# Reshaping a minibinder against methanesulfonate monooxygenase

The starting design is a helical, 70-residue minibinder that rests its third and fourth helices against the strands and loops of methanesulfonate monooxygenase from Alphaproteobacteria.

Target: MSNEEIRNIILLSCNSLDDHDFEGFLNLCVKGFKYTIKVFSPELLKDMVWLEHDYEGLKVLFEELPDHLQRNEKISRQLSYPLVETSAKKIKVTTNFCVYKTDLDGKSSIFCIGNYIDNVCYINNKYFLKERVVHLETRDLGIGLHVPI

Starting binder: DPRVDQLVEILRRVTGDEEIIREYEERARANAATSSKRELAIMLVDVAFPRFDMHQRQELFLLVARLLRQ

In silico complex, binder last:
């Protein structure tokens, strides 16, 4: 049981999303997986929830994504080294991200920045994602939102 | 109350659902005398977000945040 195996799950999850391998992403998750996108509002002094799904809700979301929108821009995540914090009952992983998009003309730009806060569990000698909270610094994703992040 | 008027106008820019708009306006006007602008804005988010998709939530949030910074 090493932190490097835990870090690999985070990296594989992001590669799966970048590659539109959504089945591969869900296979890294437990059936009780929870996914949340939050943005903090200093104006309201509260976290705003933009999206919240369980495993089945996320599976439906993936099935409904328009294929042609996903093909027009390549999504590429660049991650910080994941910070692993292990306690007696929890594995918490914090990873900063920048998500880039590259259009058909080869121009790359920043889509969003933020961090993942992931809860990881260990089941049958494998690590799985139990929960992901996406904290966005980028508050305006523009038209044509690209989820999940 | 001009604060409620502004927030209702923002809500109308994000949705055409008159039921959501009426529910917010009735609640906001009933509480306006005892509420801050921030509290009226939180009330708007609380009424709207359960019925909004992510795009509507983002648009509403950005407009409300801009109003509160004025």
């Amino acid at each position: 049981m090493s932190n490097e195996e835990i870090r690999n799950i985070i990296l594989l999850s992001c590669n799966s999303l970048d590659d539109h391998d959504f089945e591969g992403f869900l296979n890294l998750c437990v059936k009780g997986f929870k996914y949340t996108i939050k943005v903090f509002s200093p104006e309201l002094l509260k976290d705003m929830v933009w999206l919240e799904h369980d495993y089945e809700g996320l599976k439906v979301l993936f099935e409904e994504l328009p294929d042609h929108l996903q093909r027009n821009e390549k999504i590429s995540r660049q991650l910080s080294y994941p910070l692993v914090e292990t306690s007696a009952k929890k594995i918490k992983v914090t990873t900063n991200f920048c998500v880039y998009k590259t259009d058909l003309d080869g121009k790359s730009s920043i889509f969003c920045i933020g961090n993942y806060i992931d809860n990881v569990c260990y089941i049958n000698n494998k690590y799985f994602l139990k929960e992901r909270v996406v904290h966005l610094e980028t508050r305006d994703l523009g038209i044509g939102l690209h989820v999940p992040i | 109350d001009p604060r409620v008027d502004q927030l209702v106008e923002i809500l109308r820019r994000v949705t055409g659902d008159e039921e959501i708009i009426r529910e917010y306006e009735e609640r906001a006007r009933a509480n306006a005398a005892t509420s801050s602008k921030r509290e009226l804005a939180i009330m708007l988010v609380d009424v709207a977000f359960p019925r909004f998709d992510m795009h509507q939530r983002q648009e509403l949030f950005l407009l409300v945040a801009r109003l509160l910074r004025q």

Helix 3 lies along the target's Glu43 to Met48, while helix 4 covers its Trp50 and the loop around Asp140. Nothing here was measured, as all structures and binding effects come from computation. Each mutant is compared with its parent, the best design up to that point.

## 1. L62P/R69E

Q: What does L62P/R69E do to helix 4?

A: It is predicted to impair binding severely, with no reliable pose. Binder Leu62 lay against the target's Arg139 and Asp140, and Arg69 formed a salt bridge with its Glu43. Proline may distort the helix, and glutamate would face a like charge.

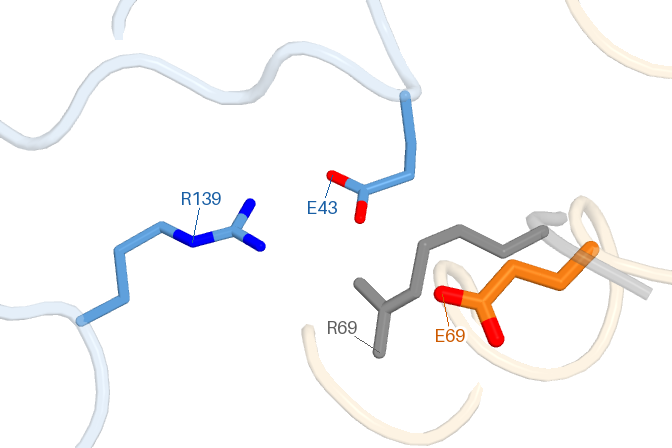
R69E near target Glu43 and Arg139, with the old side chain gray, the new one orange and target residues blue. The close-ups each come from a single predicted structure, whose polar contacts are dashed; the description keeps to bonds found in a majority of the models.

## 2. I42E/R57W

Q: How does I42E/R57W fare?

A: It is predicted to bind far worse, and its placement is uncertain. Binder Ile42 touched the target's Leu44 and Lys46, while Arg57 rested on its Trp50 and hydrogen-bonded to its Val49 backbone. Tryptophan may be unable to reproduce that bond.

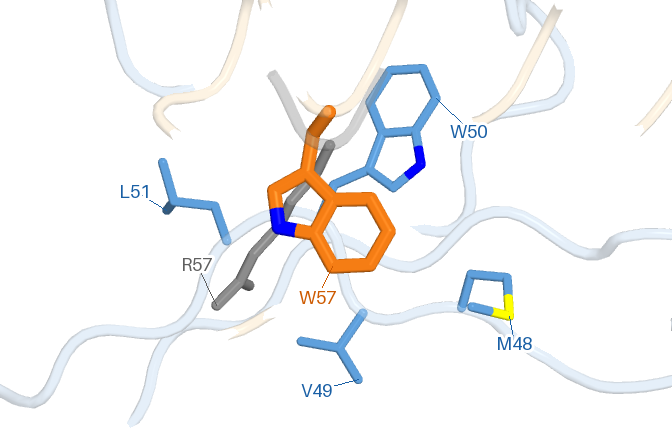
R57W beside target Met48, Val49, Trp50 and Leu51.

## 3. I42L/Q58R

Q: What happens with I42L/Q58R?

A: Predicted binding falls sharply, and no dependable pose emerges. Leucine changes little chemically, but binder Gln58 fitted among the target's Trp50, Asp140 and Leu141, bonding to the Leu141 backbone. Arginine may be too long there.

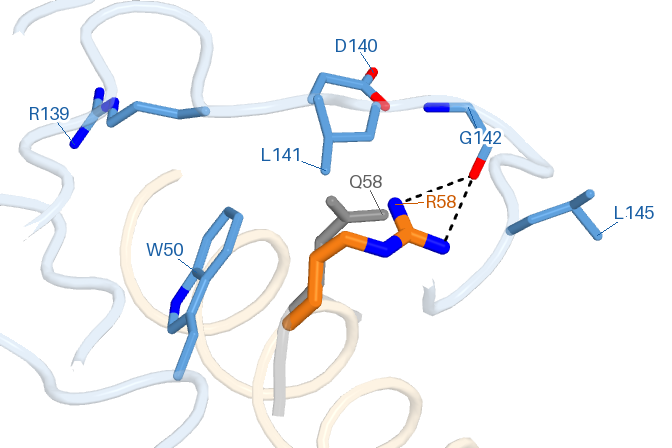
Q58R with target Trp50, Arg139, Asp140 and Leu141.

## 4. D46L/R57M

Q: What comes of swapping charges for hydrophobic groups in D46L/R57M?

A: The mutant is predicted to bind much worse. Binder Asp46's salt bridge to target Lys46 disappears, and leucine finds no lasting partner. Met57 only grazes the target's Val49 and Trp50, and its side chain cannot donate a hydrogen bond.

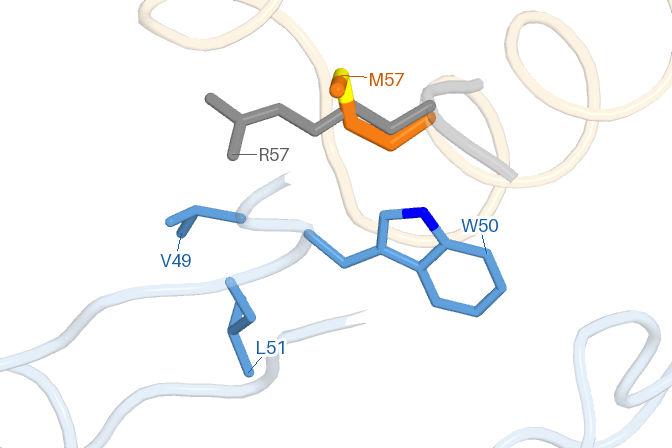
R57M next to target Val49, Trp50 and Leu51.

## 5. M54F/F61Q

Q: How does M54F/F61Q, which removes one ring and adds another, compare?

A: It is predicted to improve binding and becomes the parent. Binder Phe54 keeps target Trp50, trading Leu51 and Leu145 for Ile37 and Leu141, a hydrophobic patch that plausibly suits a ring. Gln61 touches less than phenylalanine did but retains target Met48 and Trp50. Binder Arg57 also bonds to the Trp50 backbone.

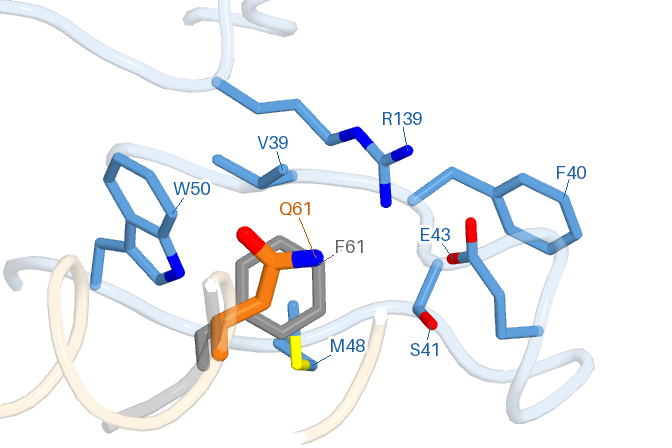
F61Q among target Ser41, Met48, Trp50 and Arg139.

## 6. L62I/A65L

Q: What is the effect of L62I/A65L?

A: The pair is predicted to impair binding greatly. Binder Ile62 meets target Asp140 as leucine did. Leu65 reaches beyond the target's Glu43 to Arg139, while binder Arg69 stops packing against Glu43. A bulky hydrophobic group may crowd this charged spot.

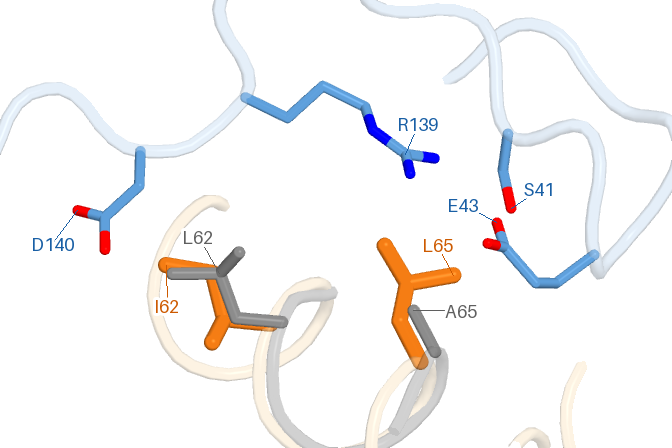
A65L and L62I facing target Ser41, Glu43, Arg139 and Asp140.

## 7. R57I/Q61I

Q: Where does R57I/Q61I leave the design?

A: It is predicted to bind far worse. Both isoleucines still touch target Trp50, and binder Ile61 keeps target Met48. However, Arg57's bonds to the target backbone are gone, suggesting that hydrophobic contact alone is not enough here.

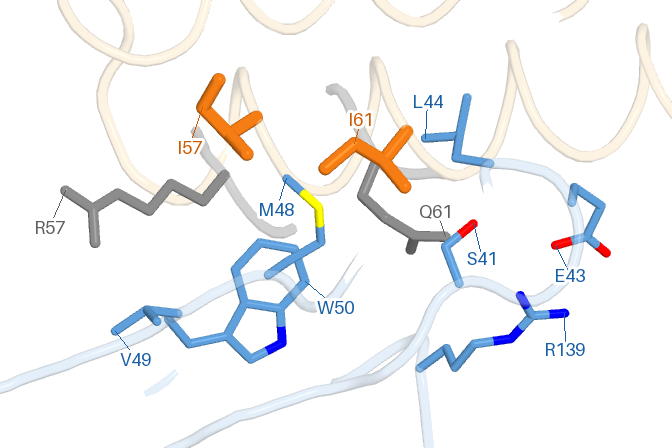
Q61I and R57I near target Met48, Val49 and Trp50.

## 8. L44A/A65G

Q: What follows from trimming side chains with L44A/A65G?

A: This mutant is predicted to bind better and is carried forward. Binder position 44 has no stable target contact before or after. Gly65 only brushes target Glu43, where alanine pressed against it, and binder Val64 now meets the target's Leu44. Removing the methyl group may let helix 4 settle.

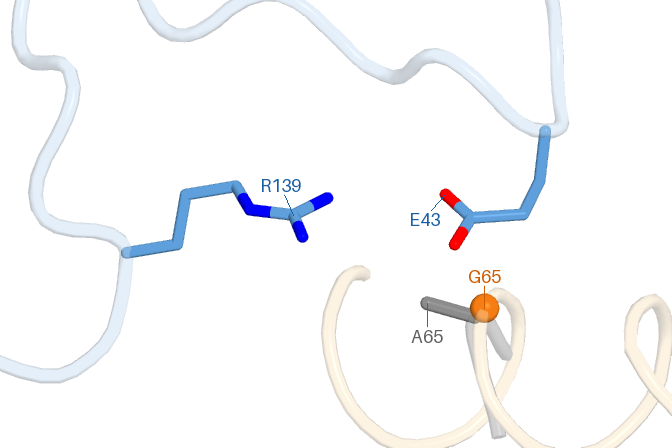
A65G opposite target Glu43 and Arg139.

## 9. R38E/F49Y

Q: Does R38E/F49Y shift the prediction?

A: Predicted binding is about the same, so the parent stays. Binder Glu38 keeps target Leu44 but gives up arginine's contact with Leu45 and its bond to the Glu43 backbone. Tyr49 covers the target's Met48 and Trp50 just as phenylalanine did.

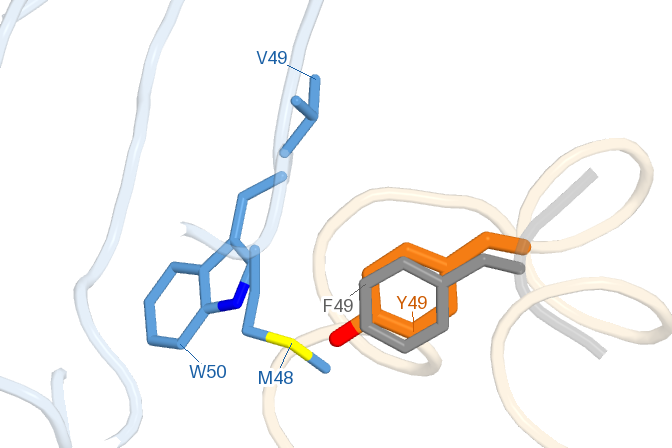
F49Y against target Met48, Val49 and Trp50.

## 10. A41V/R57Y

Q: How does the design respond to A41V/R57Y?

A: It is predicted to bind much worse, without a trustworthy pose. Binder Ala41 hardly reached target Leu44. Tyrosine at 57 has a hydroxyl, but its rigid ring may not deliver it to the target's Val49 backbone.

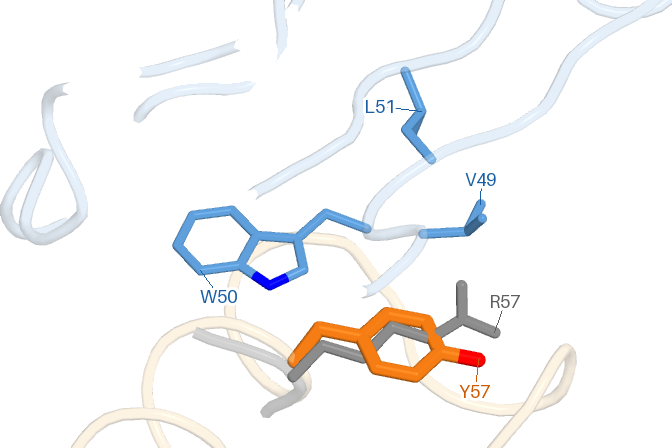
R57Y alongside target Val49, Trp50 and Leu51.

## 11. Y24A/A28G/I42L

Q: What does Y24A/A28G/I42L bring?

A: It is predicted to improve binding and takes over as parent. Binder positions 24 and 28, in helix 2, make no persistent target contact either way. Leu42 keeps target Leu44 and releases Lys46. These contacts do not explain the gain, though leucine's presence here points to Q58R as the likelier problem in mutant 3.

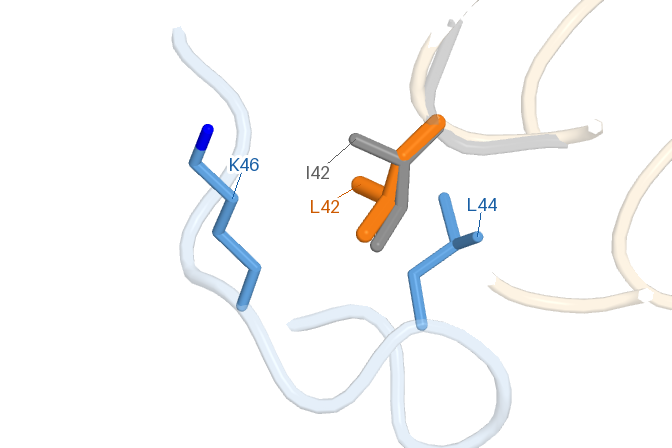
I42L beside target Leu44 and Lys46.

## 12. V45G/R57V

Q: What results from V45G/R57V?

A: The replacements are predicted to impair binding heavily, leaving the pose unresolved. Glycine removes the binder side chain that touched target Met48 and may loosen helix 3. Valine cannot supply Arg57's bond to the target backbone.

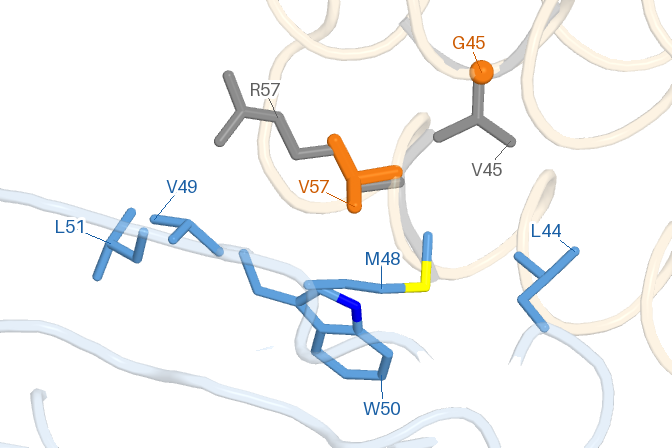
R57V and V45G near target Leu44, Met48, Val49 and Trp50.

## 13. F54I/Q58R

Q: How does F54I/Q58R measure up?

A: It is predicted to bind worse. Binder Ile54 touches target Trp50 and Leu51 but misses Ile37, Leu141 and Leu145. Arg58 keeps only Trp50, losing glutamine's bonds to the target's Leu141 and Gly142 backbone. Both changes seem to weaken the hold on this loop.

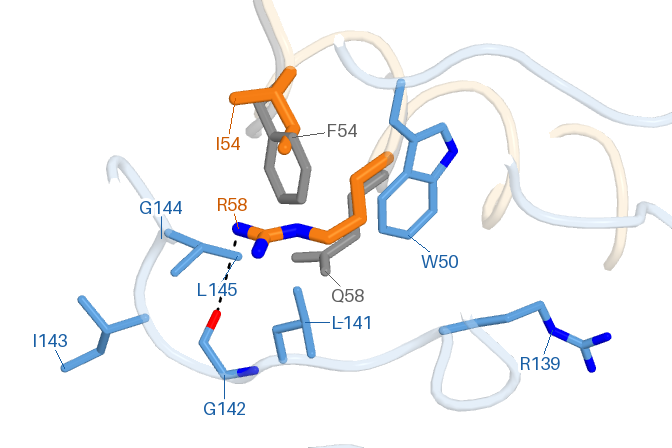
Q58R and F54I with target Trp50, Leu141, Gly142 and Leu145.

## 14. R38A/H55N

Q: What about R38A/H55N?

A: Predicted binding is essentially unchanged, and the parent is kept. Binder Ala38 scarcely reaches target Glu43 and Leu44. Asn55 bonds to the target's Gly144 backbone, which histidine merely skimmed. The effects may cancel, or both may be small.

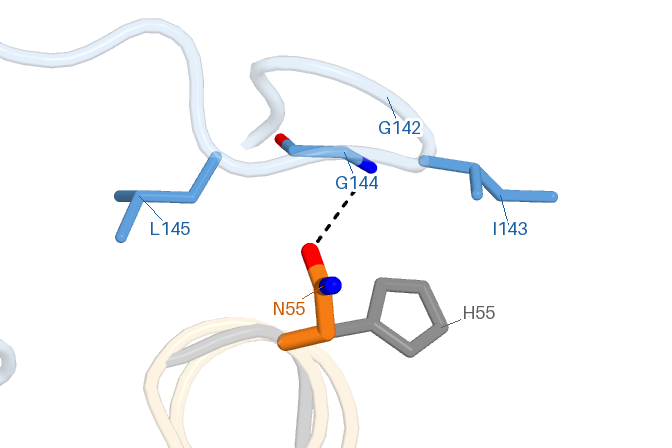
H55N by target Gly142, Ile143, Gly144 and Leu145.

## 15. L42V/G65A

Q: Which way does L42V/G65A move things?

A: It is predicted to impair binding. Binder Val42 still touches target Leu44, and Ala65 presses on Glu43 again. Binder Gln61 switches its hydrogen bond from target Trp50 to Ser41. This fits a preference for glycine at 65, although valine may contribute.

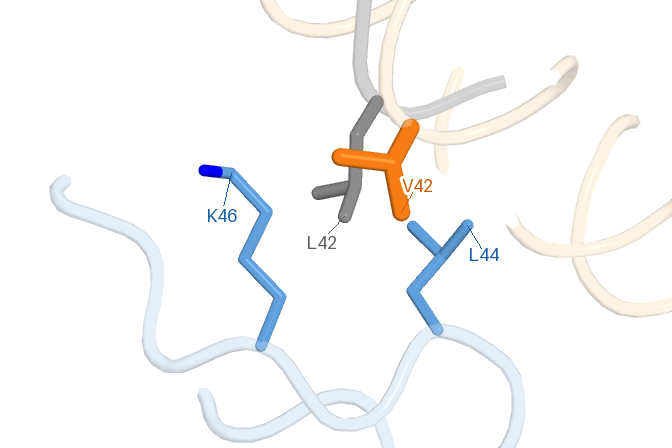
L42V next to target Leu44 and Lys46.

## 16. F49M/F54W

Q: What does exchanging phenylalanines in F49M/F54W do?

A: The mutant is predicted to bind worse. Binder Met49 keeps target Met48 but loses Trp50. Trp54 retains target Trp50 and Leu141 and picks up Leu51, at the expense of Ile37 and Leu145. The larger ring may fit that patch less well.

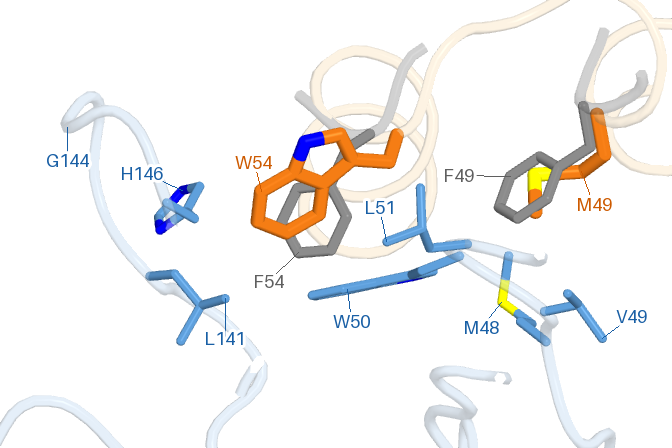
F54W and F49M around target Met48, Trp50, Leu51 and Leu141.

## 17. L42F/R57K/R69Q

Q: How does L42F/R57K/R69Q perform?

A: It is predicted to impair binding. Binder Lys57 preserves the bond to target Val49 and adds one to the Trp50 backbone. However, Phe42 leaves target Leu44 for Lys46 and Met48, and Gln69 makes a hydrogen bond to Glu43 in place of the salt bridge. The cost may lie in those two changes.

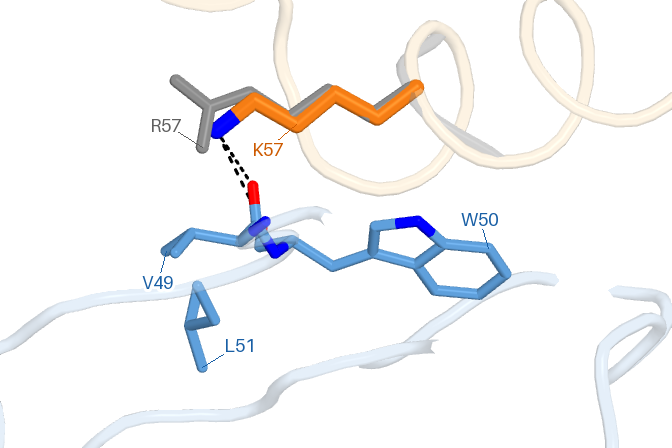
R57K facing target Val49, Trp50 and Leu51.

## What the target wants

The best design is mutant 11, which carries Y24A/A28G/I42L/L44A/M54F/F61Q/A65G. It is predicted to bind far better than the start, with a confidently modelled interface.

Final binder: DPRVDQLVEILRRVTGDEEIIREAEERGRANAATSSKRELALMAVDVAFPRFDFHQRQELQLLVGRLLRQ

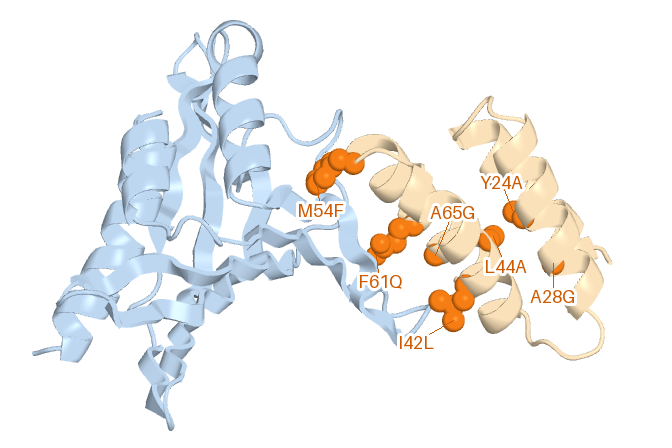
The final complex, with the target pale blue, the binder pale orange and side chains that differ from the start as orange spheres.

Replacements always came in groups, so preferences at single positions are inferences. The predictions favor surrounding the target's Trp50 with an aromatic ring at binder position 49, phenylalanine at 54 and glutamine at 61. They also favor hydrogen bonds to the target backbone, from a long, flexible donor at 57 and glutamine at 58.

Toward the target's Glu43, Leu44 and Met48, the preferred binder has leucine at 42, valine at 45, glycine at 65 and a salt-bridging arginine at 69. Position 38 appears tolerant. The predictions argue against hydrophobic or aromatic residues at 57, arginine at 58, bulk at 65 and proline within helix 4.